A tryptophan sits on one of the helices of YqgQ, a protein from Schleiferilactobacillus, among leucines, glutamates and arginines. Here we mutate a nanobody against this target, comparing each design with the working design, the best one so far. Structures and binding outcomes alike come from computation, not measurement.

Target sequence: MPGDIKLRNLYDVQQLLEKFGILVHLGKRLWDIELMTIELEHVYTAGLLDAKIYVKARAVLRRERENELRQQPKNHESSEQQHGR

Starting nanobody: QVQLQESGGGLVQPGGSLRLSCAASGSISSDDSVGWYRQAPGKQREPVAISEPGGKPQYAEPVKGRFTISRDNAQNKVYLQMNSLKPEDTAVYYCWLFDDSQQPPSWGQGTQVTVSS

The two are predicted to dock like this:
Amino acid sequence: MPGDIKLRNLYDVQQLLEKFGILVHLGKRLWDIELMTIELEHVYTAGLLDAKIYVKARAVLRRERENELRQQPKNHESSEQQHGR
Amino acid sequence: QVQLQESGGGLVQPGGSLRLSCAASGSISSDDSVGWYRQAPGKQREPVAISEPGGKPQYAEPVKGRFTISRDNAQNKVYLQMNSLKPEDTAVYYCWLFDDSQQPPSWGQGTQVTVSS
């Protein structure tokens, strides 16, 4: 954290956005990823974010969205283990 | 890159209805995610309605049963039907589009909705 921004996963991008006062926690991972992508674009187009950091963060969000979309149609034990029992 | 423009906002009394429209400058694919979010004064932006590829539309808890997202791919539009409006629905409403390509996501300029008695 101090000194370098590490952008390897969704949590790291979330922490990046929190530095700009942006908290995304909508209760569904896919929703979080998509809103975080929109907010990242706002921060970047406002000139507040270095292009290299933006590209890395965008790549993480794209990967996480693809992963999340791949899992949603199926809801077996891994994700859907609903808690209603 | 697709550009989005919202319309349909305005002043309405509690219990009233509004239909927001979001016009896209290009094609909206069934593979695109589309949605609406809103921002009230002094609050962070929050989701309202989200339509993901291959899934049912999802709604934020405060608007479930009152708002309906829909789209018209032939006209490249996304809609938000808002019924039983309440003062707490007062906000600027934004449309957004997120396609599966390498392009940045698109969002609109916003339209003001004010619910006041």

Residues are numbered sequentially along each chain, not by an antibody scheme. All mutations are in the nanobody, which starts without a reliable pose on the target.

Evaluate D99S: better binder, worse binder, or equivalent? About equivalent, by prediction. Removing this negative charge from CDR3 leaves the pose uncertain, so there are no contacts to interpret. We keep the starting design.

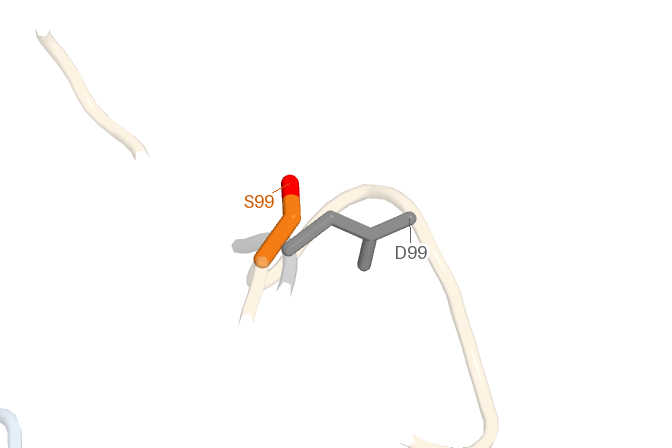
D99S, with no target residue close enough to draw; close-ups show the old side chain in gray, the new in orange and target residues in blue. These views use one predicted model apiece and draw its polar contacts as dashes; the text counts only contacts that most of the models share.

Could you tell me whether Q58D makes the nanobody a weaker binder? Not weaker; it is predicted to be stronger. A pose now emerges, with this CDR2 aspartate lying against target K28 and W31 and forming a salt bridge to the lysine. That charge pairing, which glutamine cannot offer, probably helps settle the nanobody. Q58D enters the working design.

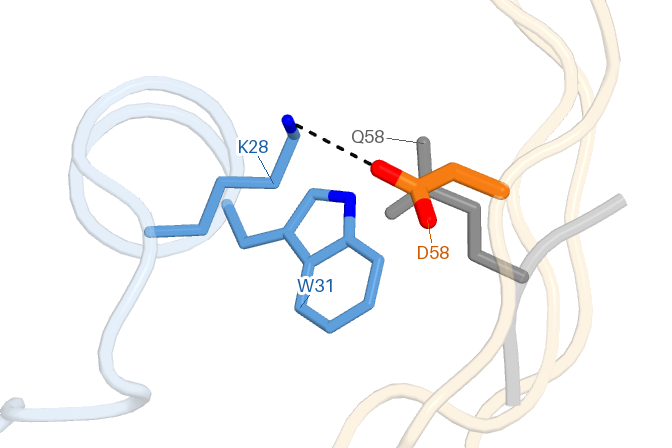
Q58D with target K28 and W31.

Verdict on F98I? Highly beneficial in the prediction. The CDR3 phenylalanine rests on target E34, T37 and R65; isoleucine keeps those neighbors and adds I38. The pose shifts, bringing hydrogen bonds from nanobody S33 to target E34 and from nanobody Y37 to target H42. Nanobody E52 loses its salt bridge to target R65 but escapes the like charge of E34. The smaller, branched side chain seems to seat the whole interface better, and we carry it forward.

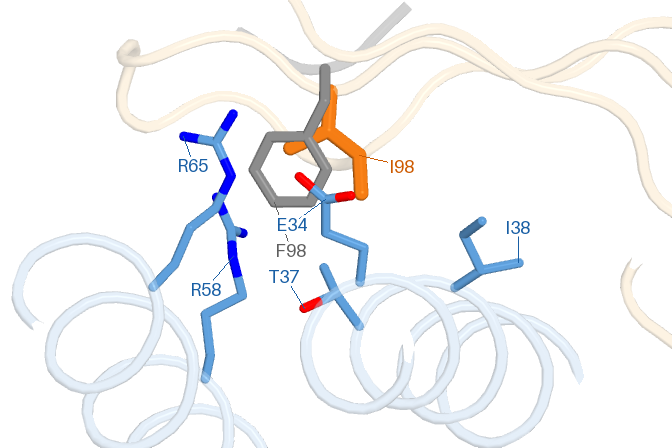
F98I with target E34, T37, I38, R58 and R65.

Will the target be bound less tightly after S33N? Yes, far less tightly, the model predicts. Serine and asparagine at this CDR1 position both hydrogen-bond to target E34 and R65, so the local contacts do not explain the drop. Farther away, nanobody S101 loses its backbone hydrogen bond to target R62. The larger amide may be awkward to fit, and serine stays.

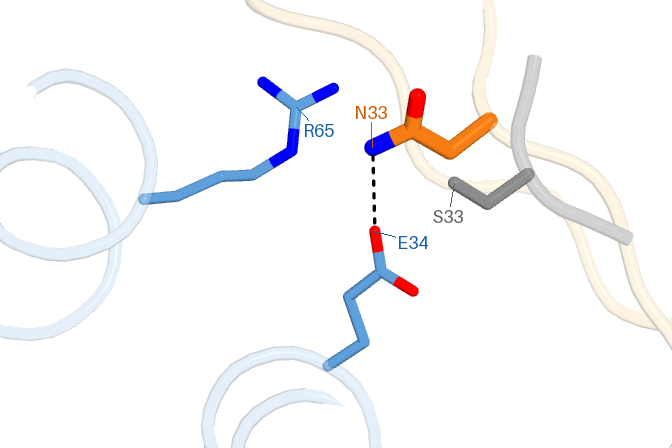
S33N with target E34 and R65.

Does W96Y strengthen or weaken the complex? Neither, as computed. The CDR3 tryptophan packs against target E34 and I38, while tyrosine keeps I38 and hydrogen-bonds to E34. Trading packing for a polar contact appears to come out even, so the working design keeps W96.

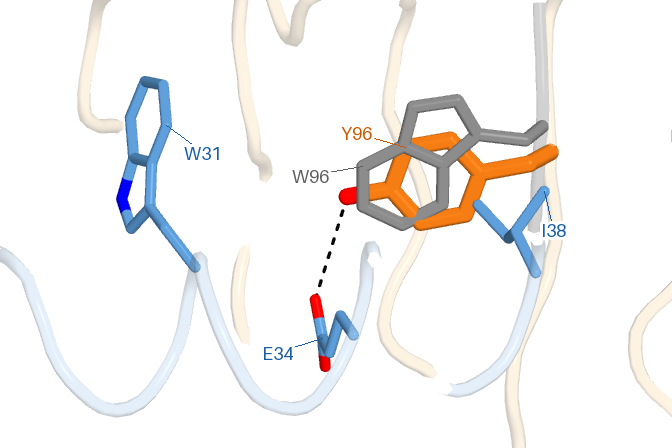
W96Y with target W31, E34 and I38.

Should I worry about what Q103P does to binding? Yes, binding is predicted to worsen. The backbone hydrogen bond from this CDR3 position to target R58 survives, but nanobody S101 and Q102 lose their contacts with target R62, and nanobody E52 nears the like-charged target E34. Proline restricts the backbone and may reshape the loop around it. We discard the mutation.

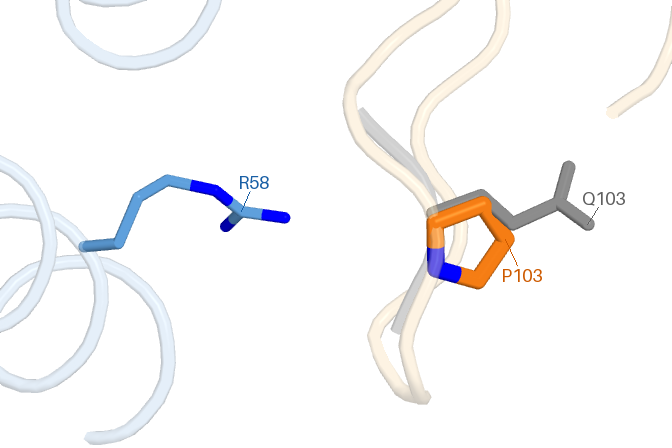
Q103P with target R58.

Evaluate S101W: better, worse, or equivalent? A worse binder, by prediction. The CDR3 serine makes a backbone hydrogen bond to target R62, whereas tryptophan only grazes that arginine, and nanobody Q102 loses its packing there too. The big ring probably displaces the loop without finding a surface of its own. Serine remains.

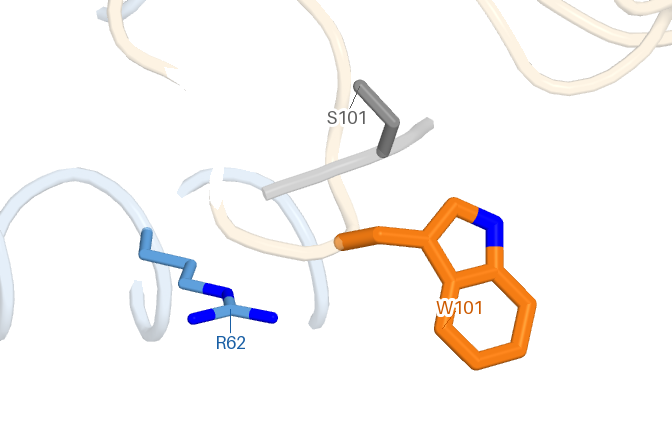
S101W with target R62.

I wonder whether Q102G makes for a weaker binder? No, a stronger one is predicted. Glutamine leans on target R62; glycine gives that up and makes a backbone hydrogen bond to target R58. Nanobody Q44 gains a hydrogen bond to the backbone of target G21, while nanobody S33 trades its bond to target R65 for packing on E34. Glycine's flexibility may let CDR3 settle more comfortably. Q102G joins Q58D and F98I in the working design.

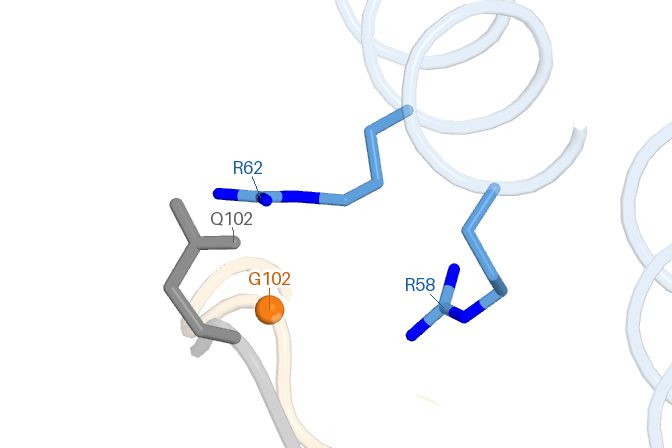
Q102G with target R58 and R62.

Verdict on Y59R? Strongly detrimental in the model. This CDR2 tyrosine only brushes target K28 and W31, and arginine brushes W31 alone. The larger changes are in the framework: Y37 leaves target H42 for L35 and E39, Q44 loses target G21, and P47 loses target L26. The tyrosine may support the binding surface indirectly, and we keep it.

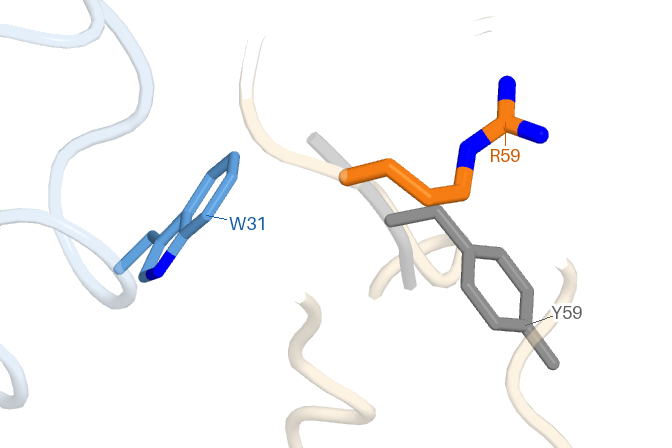
Y59R with target W31.

Will the target be held less tightly after D58A? Yes, much less tightly, by prediction. Alanine still touches target W31 but loses both the packing and the salt bridge with K28. The framework contacts to target H42, G21 and L26 go as well, suggesting that the charge pair helps orient the whole nanobody. Aspartate stays.

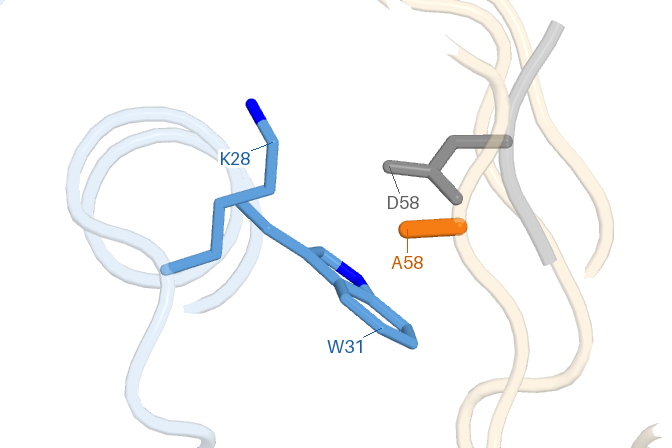
D58A with target K28 and W31.

Does D58R strengthen or weaken the complex? It is predicted to weaken it greatly. Arginine packs against target K28 and W31 as aspartate does, but puts a positive charge beside the lysine, and the same framework contacts disappear. Taken with alanine, this suggests that packing is not enough and the negative charge is what matters. The working design is unchanged.

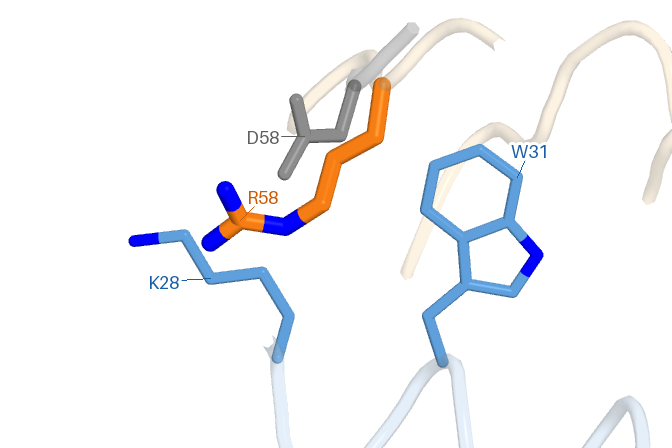
D58R with target K28 and W31.

Is S33G a cause for worry? Yes, predicted binding worsens sharply. Serine packs against target E34 and hydrogen-bonds to it, while glycine hardly reaches E34 or R65. In CDR3, G102 loses its bond to target R58 and P104 its packing on target E41. Since asparagine also fares badly, the position seems to need a side chain that is both small and polar. We retain serine.

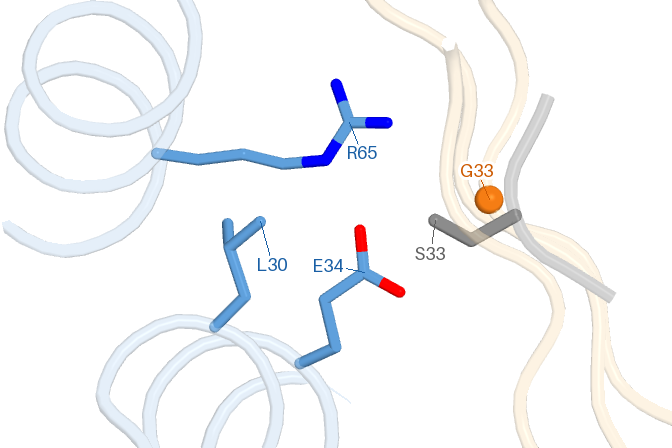
S33G with target L30, E34 and R65.

Evaluate P105F: better, worse, or equivalent? Far worse, as modelled. The CDR3 proline nestles against target T37, I38 and E41, but phenylalanine finds no lasting contact. Nanobody P53 also loses target L69, and nanobody I98 loses a backbone hydrogen bond to target R65. The compact, rigid proline apparently fits this helix face in a way the aromatic ring cannot, so it stays.

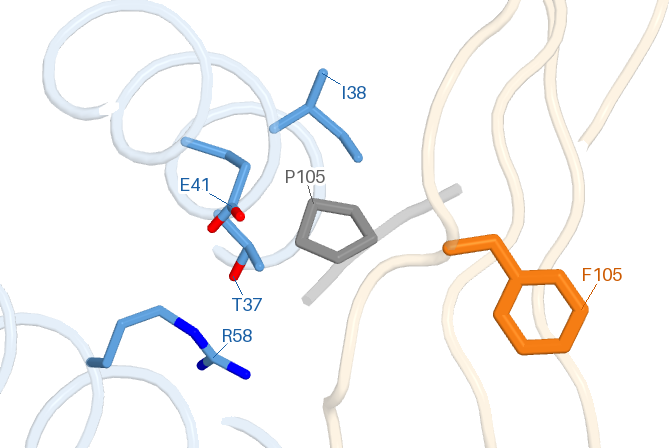
P105F with target T37, I38, E41 and R58.

Might you tell me if D99L gives a weaker binder? Yes, a weaker one is predicted. Aspartate and leucine both only skim target R65. Nearby, nanobody D100 gains a salt bridge to that arginine, while nanobody I98 loses its backbone bond to it and nanobody P104 leaves target E41. These mixed changes offer no clear explanation. We keep D99.

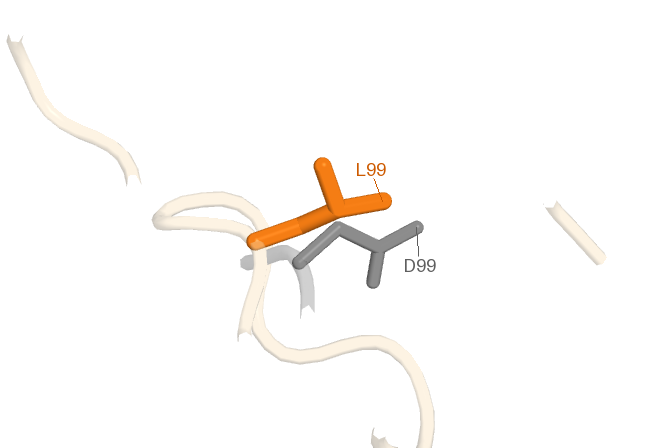
D99L, with no target residue close enough to draw.

Verdict on P53D? Very detrimental, by prediction. This CDR2 proline packs against target L69, whereas aspartate leaves the leucine and just grazes target N75. Nanobody Y37 also loses its bond to target H42, and nanobody P105 its contact with target I38. Losing proline's nonpolar ring, its hold on the loop's shape, or both could be responsible. The mutation is dropped.

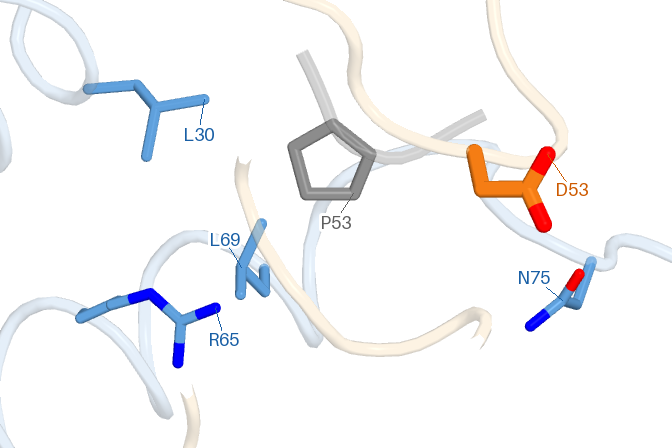
P53D with target L30, R65, L69 and N75.

Will the target be bound less tightly after Y59V? Yes, less tightly in the model, though the loss is milder than with arginine. Valine likewise gives up tyrosine's light touch on target K28 and only grazes W31, and the framework bonds to target H42 and G21 vanish again. With an uncharged replacement also falling short, the aromatic ring itself probably helps. Y59 remains.

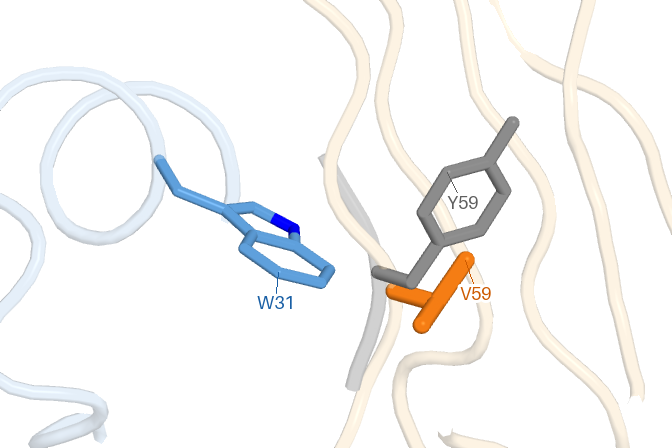
Y59V with target W31.

Does S101N strengthen or weaken the complex? The prediction is neither. In the working design, serine now only skims target R62, and asparagine does the same. The D100 salt bridge appears and the I98 backbone bond and P104 packing disappear, as with D99L, so those shifts alone need not be costly. A modest polar residue seems tolerated here, but we keep serine.

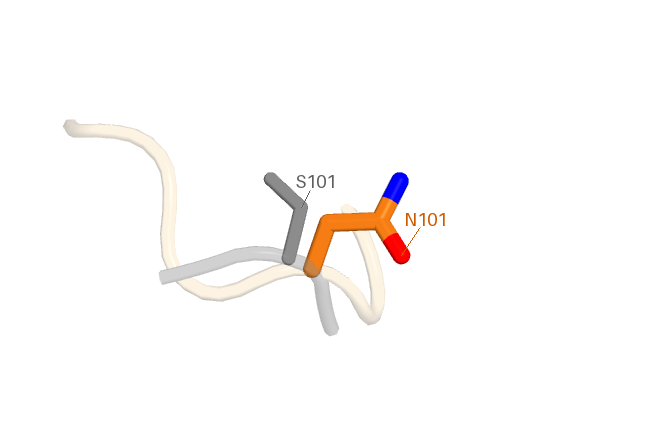
S101N, with no target residue close enough to draw.

Should I be concerned about P53I? Yes, binding is predicted to fall steeply. Although nonpolar, isoleucine loses proline's packing on target L69 and makes no stable contact instead. The framework lets go of target H42 and L26, and nanobody K64 moves away from the like-charged target K28. Together with aspartate, this points to proline's shape and rigidity more than its hydrophobicity. Proline stays.

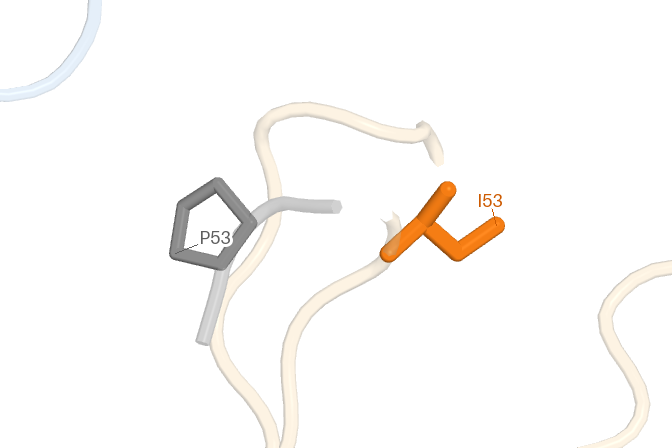
P53I, with the old binder laid onto the new pose and no target residue close enough to draw.

The best design overall carries Q58D/F98I/Q102G. It has a confidently modelled interface and is predicted to bind far better than the starting nanobody.

Final nanobody: QVQLQESGGGLVQPGGSLRLSCAASGSISSDDSVGWYRQAPGKQREPVAISEPGGKPDYAEPVKGRFTISRDNAQNKVYLQMNSLKPEDTAVYYCWLIDDSGQPPSWGQGTQVTVSS

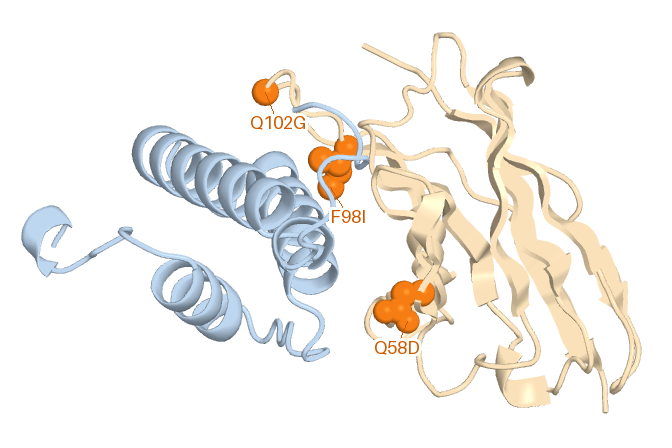
The whole final complex, with the target in pale blue, the nanobody in pale orange and the side chains that differ from the start as orange spheres.

What does this target want from a binder? The predictions favor a negative charge at nanobody position 58, paired with target K28 beside W31. Along the target helix bearing E34, T37, I38 and E41, they favor a small hydroxyl at nanobody 33, isoleucine over phenylalanine at 98, tryptophan or tyrosine at 96, and proline at 105. Glycine at nanobody 102 suits a backbone approach to target R58, while proline at 53 and tyrosine at 59 appear to hold CDR2 in a useful shape.

The framework shares the modelled interface: Y37 hydrogen-bonds to target H42, R45 pairs with target E39, P47 rests on target L26, W31 and L35, and W107 covers target I38, E41 and H42. These positions are not mutated here, but every design that loses the Y37 bond fares worse. In the nanobody, the predictions argue against removing or reversing the charge at 58, enlarging or deleting the side chain at 33, placing bulky rings at 101 or 105, and introducing leucine at 99 or proline at 103.